An arginine projects from a helix in the BRCT domain of DNA ligase from Rhodococcus jostii, the target of this minibinder. The site around it combines glycine- and serine-rich loops with lysines on helices, so it offers both exposed backbone and positive charge. All structures and outcomes here come from computation, and the rankings reflect predicted interfaces rather than measured affinities.

Target sequence: SIPRNLEGLSIVVTGSLETFSRDQAKEAILIRGGKAAGSVSKKTAFVVVGESPGSKHDKAVELGVPVLDEDGFRRLLEGGPDAVAESGV

Starting binder, 64 residues: QNYTLDVDIWPDREAGIVNVYLDVMNEDMEVVKELYRVIRFVNGKPDKEKAKAAIMADFERWAQ

Modelled complex:
């Protein structure tokens, strides 16, 4: 079974990913206990940034919310927040 | 009213369509409206400028 290693985490995806559809990215978050949020706030755990990201990326930088690229997102899905803490979020 | 707009363009190459999303956000970066549209590929390729133009027209109609 898939571990719920994102339980209680709010994650925003902005821009397009190469290997996930938008629905696939949201589903990957949801089945692991996370929330696929539309808005970035100080409560947001991570912002995943794909190609041509919008103002949500700028807001993440402004608020100091960790930003992940698609490889970082894959690490997050596989190993939870501990898997990305050392990679410079 | 000052809105911040976030446009996401998601091609679906199997279906030959572009899924286009626009989040309309207030000054607190809360999403107050989500707009969605589909456009077809042009000459077998996603046309991101057409997709952006189409969803922005939808926004202008909503915001008028």
């Amino acid at each position: 079974s898939i571990p719920r290693n994102l339980e209680g985490l709010s994650i925003v995806v902005t821009g397009s990913l190469e290997t996930f559809s938008r629905d696939q990215a949201k589903e990957a978050i949801l089945i692991r206990g996370g929330k696929a949020a539309g808005s970035v706030s100080k409560k947001t755990a991570f912002v995943v940034v794909g190609e041509s990201p919008g103002s949500k990326h700028d807001k993440a930088v402004e608020l100091g919310v960790p930003v992940l690229d698609e490889d970082g997102f894959r690490r997050l899905l596989e190993g939870g927040p501990d898997a990305v803490a050392e990679s410079g979020v | 009213q000052n809105y911040t707009l976030d446009v996401d363009i998601w091609p679906d190459r199997e279906a030959g369509i572009v899924n286009v999303y626009l989040d309309v956000m207030n000054e607190d970066m809360e999403v107050v409206k989500e707009l969605y549209r589909v456009i077809r590929f042009v000459n077998g390729k996603p046309d991101k400028e057409k997709a952006k133009a189409a969803i922005m027209a939808d926004f202008e109609r909503w915001a008028q």

In the starting model, the binder's first strand supplies D6, D8 and W10. D6 hydrogen bonds to target T14 and the backbone of S55 and K56, and forms a salt bridge with K56. D8 hydrogen bonds to the backbone of target G15, while W10 lies across target V13, G15, S16, L17, S21 and the arginine, R22. On the binder's second strand, Y21 rests against target R22, and D23 and M25 meet target K56. In the following loop, binder M29 and V31 both make backbone hydrogen bonds to target S39.

Each candidate is made from the baseline, the best design so far, and compared with it. Mutations always refer to the binder.

I9T+Y21W+M29E ranks worse than the starting design. The model cannot place it reliably, so its contacts are unknown. The mutations enlarge the ring beside target R22, put a charge where methionine lay against target K59, and alter a residue that only grazed target S16. Any of them could be responsible.

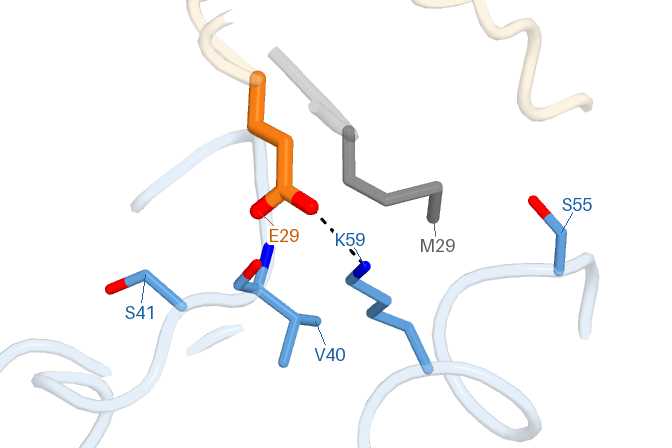
M29E near target V40, S41, S55 and K59, with the old side chain gray, the new one orange and target residues blue. Each close-up shows one of several predicted models, with close polar atoms joined by dashes; the description keeps to bonds found in a majority of the models.

T4Q+I9Q+W10E+M25E is computed to be unfavorable, and its position on the target is uncertain. T4 and I9 were peripheral, whereas W10 covered a broad patch and M25 leaned on target K56. Glutamate might seem suited to a basic site, but it cannot replace the flat surface of an indole, so lost packing is a plausible cause.

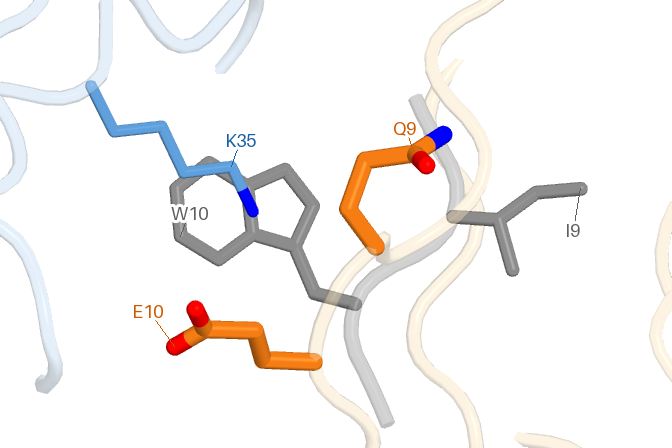
W10E and I9Q with target K35, the old binder superimposed on the new pose.

For D6W+W10Y+M29Y, the predicted effect is negative. No dependable binding mode emerges. Tryptophan at position 6 removes the carboxylate that engaged target T14, S55 and K56, and tyrosine at 10 offers a smaller ring. With the loop also changed, this does not show whether W10Y alone would be tolerated.

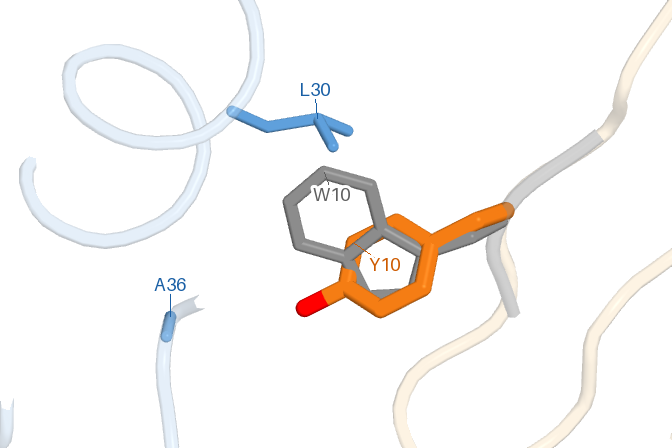
W10Y with target L30 and A36, the old binder overlaid on the new pose.

D8E+D28E+M29F ranks better and becomes the baseline. Longer by a methylene, E8 trades the hydrogen bond to target G15 for a salt bridge with target R22. F29 keeps methionine's contacts with target S39 and K59, E28 makes no lasting contact, and binder D6 loses its hydrogen bond to the backbone of target K56. The new salt bridge is an attractive explanation, although the phenyl ring may also contribute.

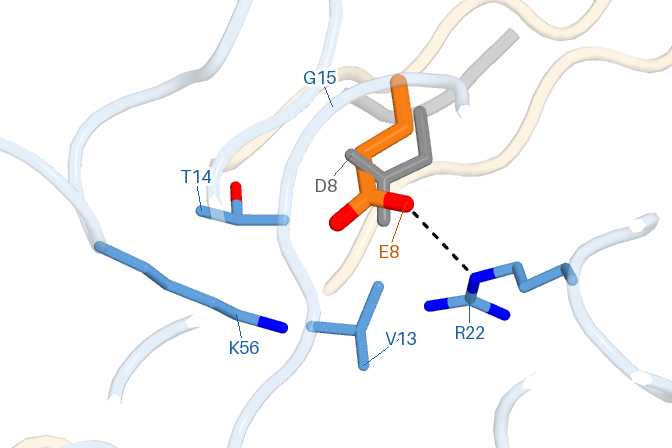
D8E among target V13, T14, G15, R22 and K56.

Q1M+E8T is predicted to be strongly deleterious. The binder no longer has a well-defined placement. Since Q1 had no stable contact with the target, the likelier cause is E8T: threonine is short and uncharged, and cannot form the salt bridge to target R22.

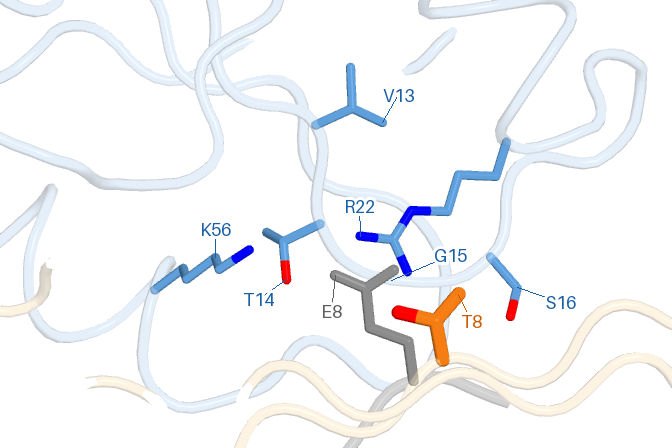
E8T with target T14, G15, S16 and R22.

V18A+M25F is computed to be strongly favorable, and both mutations carry forward. M25 had only brushed target S55 and K56 in the baseline, while F25 packs against K56. Binder D6 gives up its packing and salt bridge with that lysine for packing and a new hydrogen bond on target S55. Binder E8 adds a hydrogen bond to the backbone of target G15. The ring may help reseat the sheet, but an indirect effect of A18, which lies off the interface, cannot be excluded.

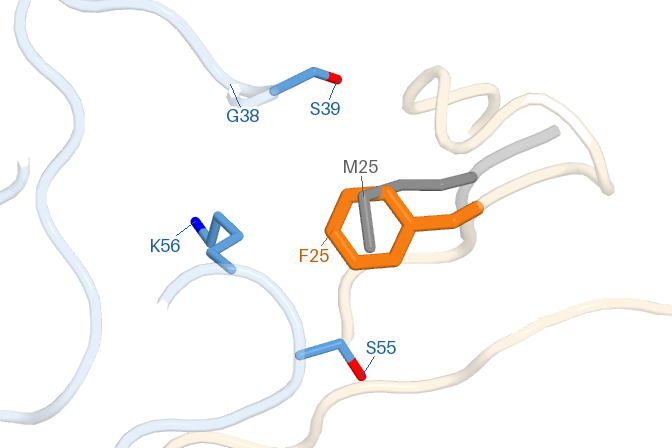
M25F beside target G38, S39, S55 and K56.

A18D+F25M+F29G ranks far worse. In the baseline, F29 lies against target S55, K56 and K59, whereas glycine merely skims target S39. Methionine at 25 again makes only glancing contact, D18 stays off the target, and binder W10 loses a contact with target F20. Removing both rings from around target K56 probably accounts for much of the drop.

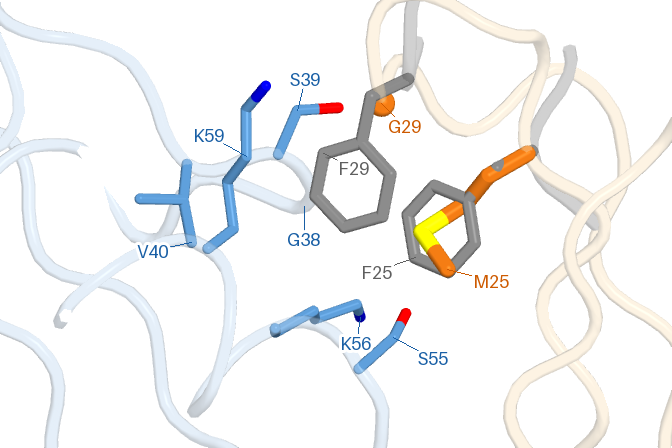
F29G and F25M with target S39, S55, K56 and K59.

The predicted effect of D6N+W10E+F25E is strongly negative. The model finds no trustworthy arrangement for the complex. Acids replace the aromatic rings that covered the target's G15 loop and K56, and the residue hydrogen bonded to target S55 loses its charge. All these changes fall in the interface, so their costs cannot be separated.

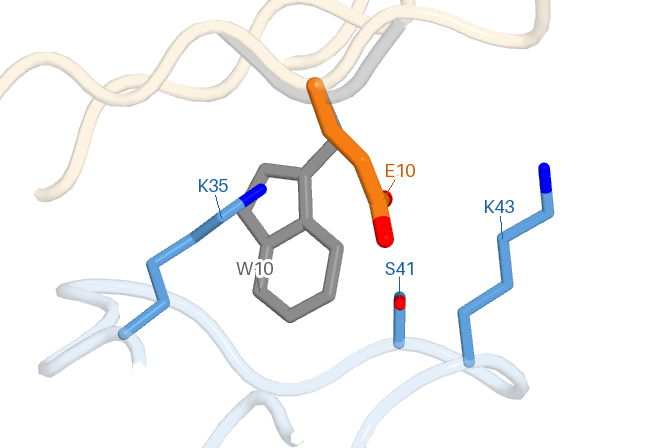
W10E with target K35, S41 and K43, the old binder superimposed on the new pose.

E14R+E30L is predicted to be neutral, and the baseline stays. Position 14 has no persistent contact with either charge, and position 30 only grazes target S39 as glutamate or leucine. Binder E8 gains packing on target T14 while W10 loses target F20. These loop positions appear tolerant.

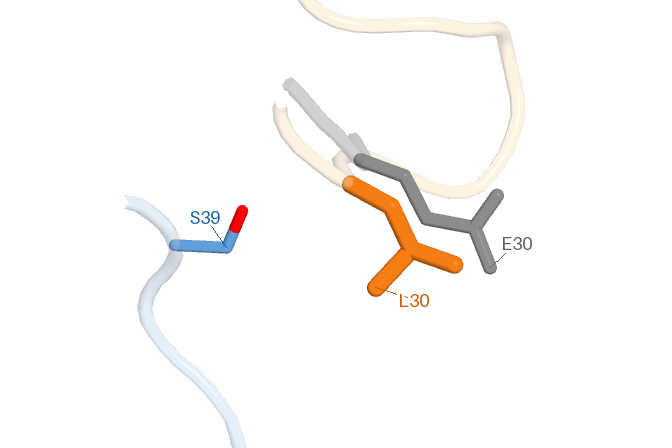
E30L next to target S39.

E30L+R40P is computed to be highly unfavorable, with no reliable docking. R40 had no stable target contact, but it sits in the binder's third strand, where proline would remove a backbone NH and could distort the sheet. Because E30L was tolerated in the previous candidate, damage to the fold by R40P is the likelier reading.

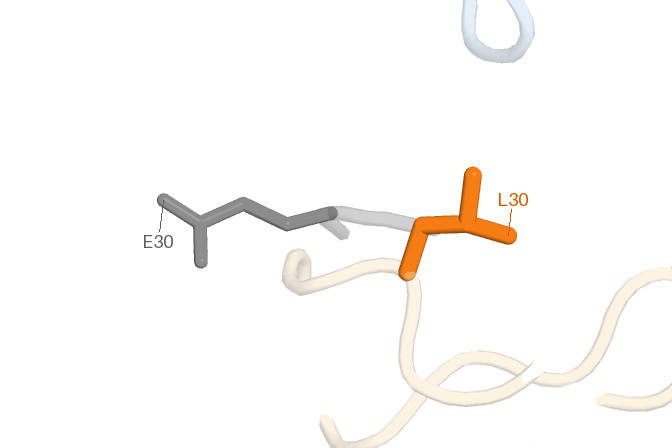
E30L with the old binder overlaid on the new pose and no target residue near enough to draw.

F25L+V38I+I39Q+N43D ranks about level with the baseline and is not kept. Leucine gives up the ring's packing on target K56 and just reaches S55, and the other mutated residues stay clear of the target. Binder E8 gains contact with target T14, while W10 loses target F20 and binder E34 loses a salt bridge to target K26. Phenylalanine at 25 thus seems replaceable in this setting.

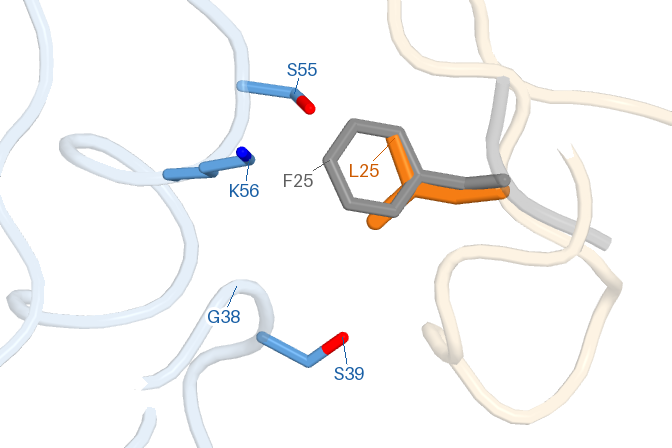
F25L with target G38, S39, S55 and K56.

Q1S+E8D+V31E has a large negative predicted effect. D8 still hydrogen bonds to the backbone of target G15 but no longer pairs with R22. E31 stays against target G38 but lacks valine's backbone hydrogen bond to S39. Position 1 remains out of contact, binder D6 loses part of its hold on target S55, and binder D23 gains packing on target K56. The shorter acid, the altered loop or both could explain the result.

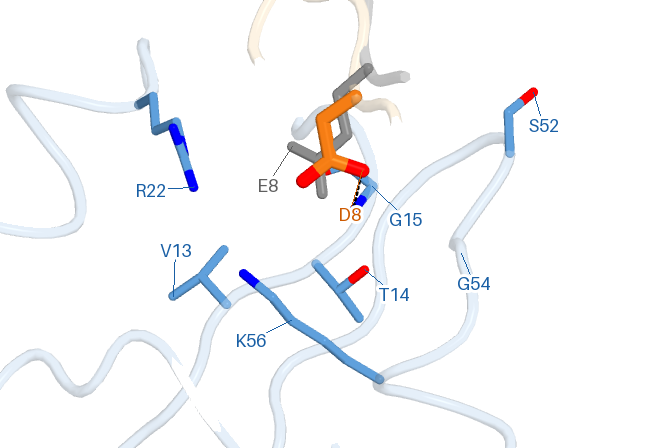
E8D among target T14, G15, R22, S52 and K56.

T4N+I9N+F25Y is predicted to be markedly deleterious. Yet Y25 keeps packing on target K56, adds packing on S39, and hydrogen bonds to K56 and the backbone of G38. Binder E8 and K48 also gain hydrogen bonds, to target T14 and S52 respectively. Against that, binder E34 loses a salt bridge to target R22 and W10 loses target F20. The contacts do not readily explain so large a drop. The asparagines have little or no target contact, but they replace β-branched residues that favor strands and may weaken the first strand.

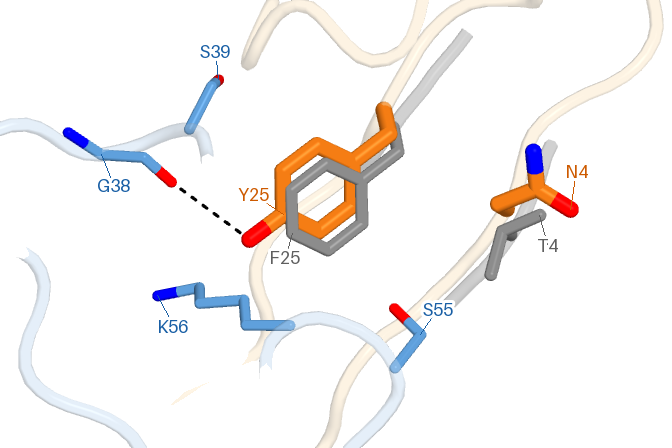
F25Y and T4N with target G38, S39, S55 and K56.

E8D+V31E+K33Q+E49D ranks much worse. Once more, position 8 loses its salt bridge to target R22 and position 31 its backbone hydrogen bond to target S39. Binder D6 shifts its contacts from target S55 toward G54 and K56, and positions 33 and 49 remain off the interface. The repeat implicates E8D+V31E, without showing which mutation matters more.

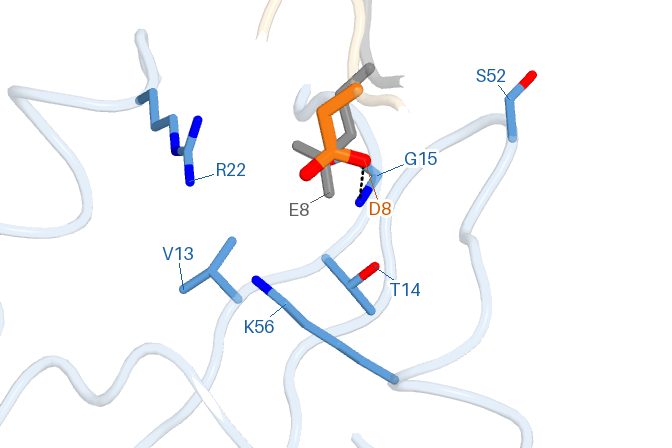
E8D with target V13, T14, G15 and R22.

A15R+F25L+E30L+V38I is predicted to be beneficial and becomes the baseline. R15 and I38 make no lasting target contact, L25 exchanges packing on target K56 for a light touch on S55, and L30 skims target S39. Binder D23 gains packing on target K56, while the contacts of W10 with target F20 and E34 with target K26 disappear. These changes offer no clear reason for the gain. Only A15R has not already appeared in a neutral candidate, but the combination may be what matters.

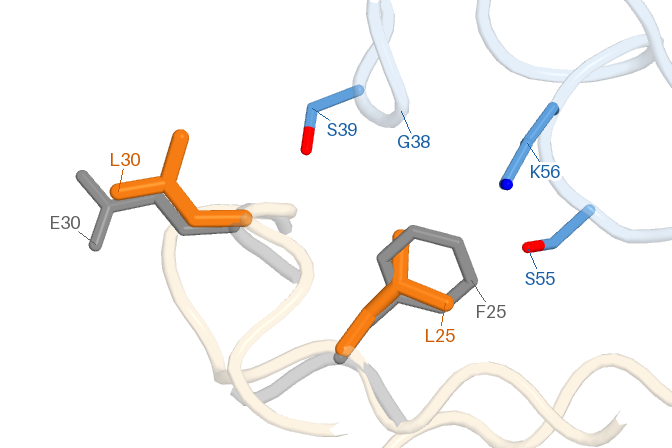
F25L and E30L near target G38, S39, S55 and K56.

T4W+E8D+Y21R+D23L is computed to be very unfavorable and cannot be placed with confidence. In the baseline, D23 forms salt bridges with target R22 and K56, E8 also pairs with R22, and Y21 rests against it. Removing one acid, shortening the other and adding a positive charge beside that arginine probably spoils the charge match. The effect of the bulky W4 is unknown.

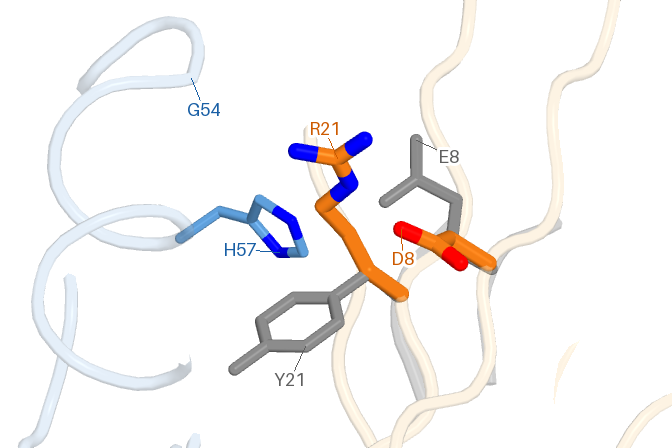
E8D and Y21R with target G54 and H57, the old binder superimposed on the new pose.

For D6S+D23W, the predicted effect is strongly negative, and the binding geometry is unresolved. Serine is shorter than the aspartate that hydrogen bonded to target S55, and tryptophan cannot make the salt bridges to target R22 and K56. Lost negative charge is a reasonable explanation, though crowding by the indole could add to it.

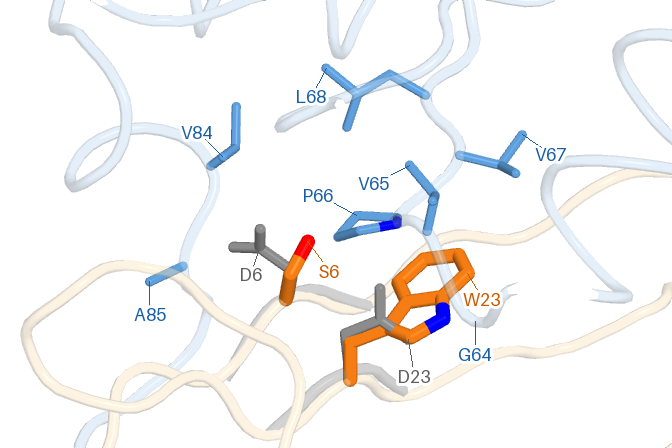
D23W and D6S with target G64, V65, P66, V67 and L68, the old binder overlaid on the new pose.

The best design overall is the starting binder with D8E+A15R+V18A+M25L+D28E+M29F+E30L+V38I. It ranks far better than the start, and its interface is predicted with confidence.

Final sequence: QNYTLDVEIWPDRERGIANVYLDVLNEEFLVVKELYRIIRFVNGKPDKEKAKAAIMADFERWAQ

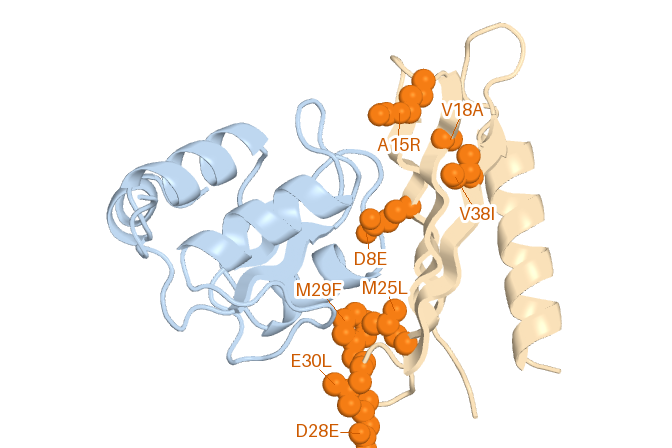
The whole final complex, with the target pale blue, the binder pale orange and side chains that differ from the start as orange spheres.

The predictions favor a binder that surrounds target R22 with well-placed acids. Glutamate at binder position 8 reaches both that arginine and the backbone of target G15, whereas aspartate misses the arginine. Binder D23 bridges target R22 and K56, and E34 and Y21 add a salt bridge and aromatic packing at R22. Along the first strand, the preferred design has aspartate at 6 to hydrogen bond with target S55, isoleucine at 9 with its backbone bonded to target S16, and tryptophan at 10 to cover the patch between target V13 and R22. In the binder's loop, it has phenylalanine at 29 against target S55, K56 and K59, and valine at 31 against target G38 with a backbone hydrogen bond to S39. Position 25 fares well as phenylalanine or leucine.

Because the mutations come in groups, most single-position preferences remain inferences. The predictions argue against removing or shortening the interface acids, putting glutamate in place of the hydrophobic residues at 10, 25, 29 or 31, and stripping the side chain from 29. They also disfavor designs with proline or asparagine introduced into the strands, even at positions that scarcely meet the target.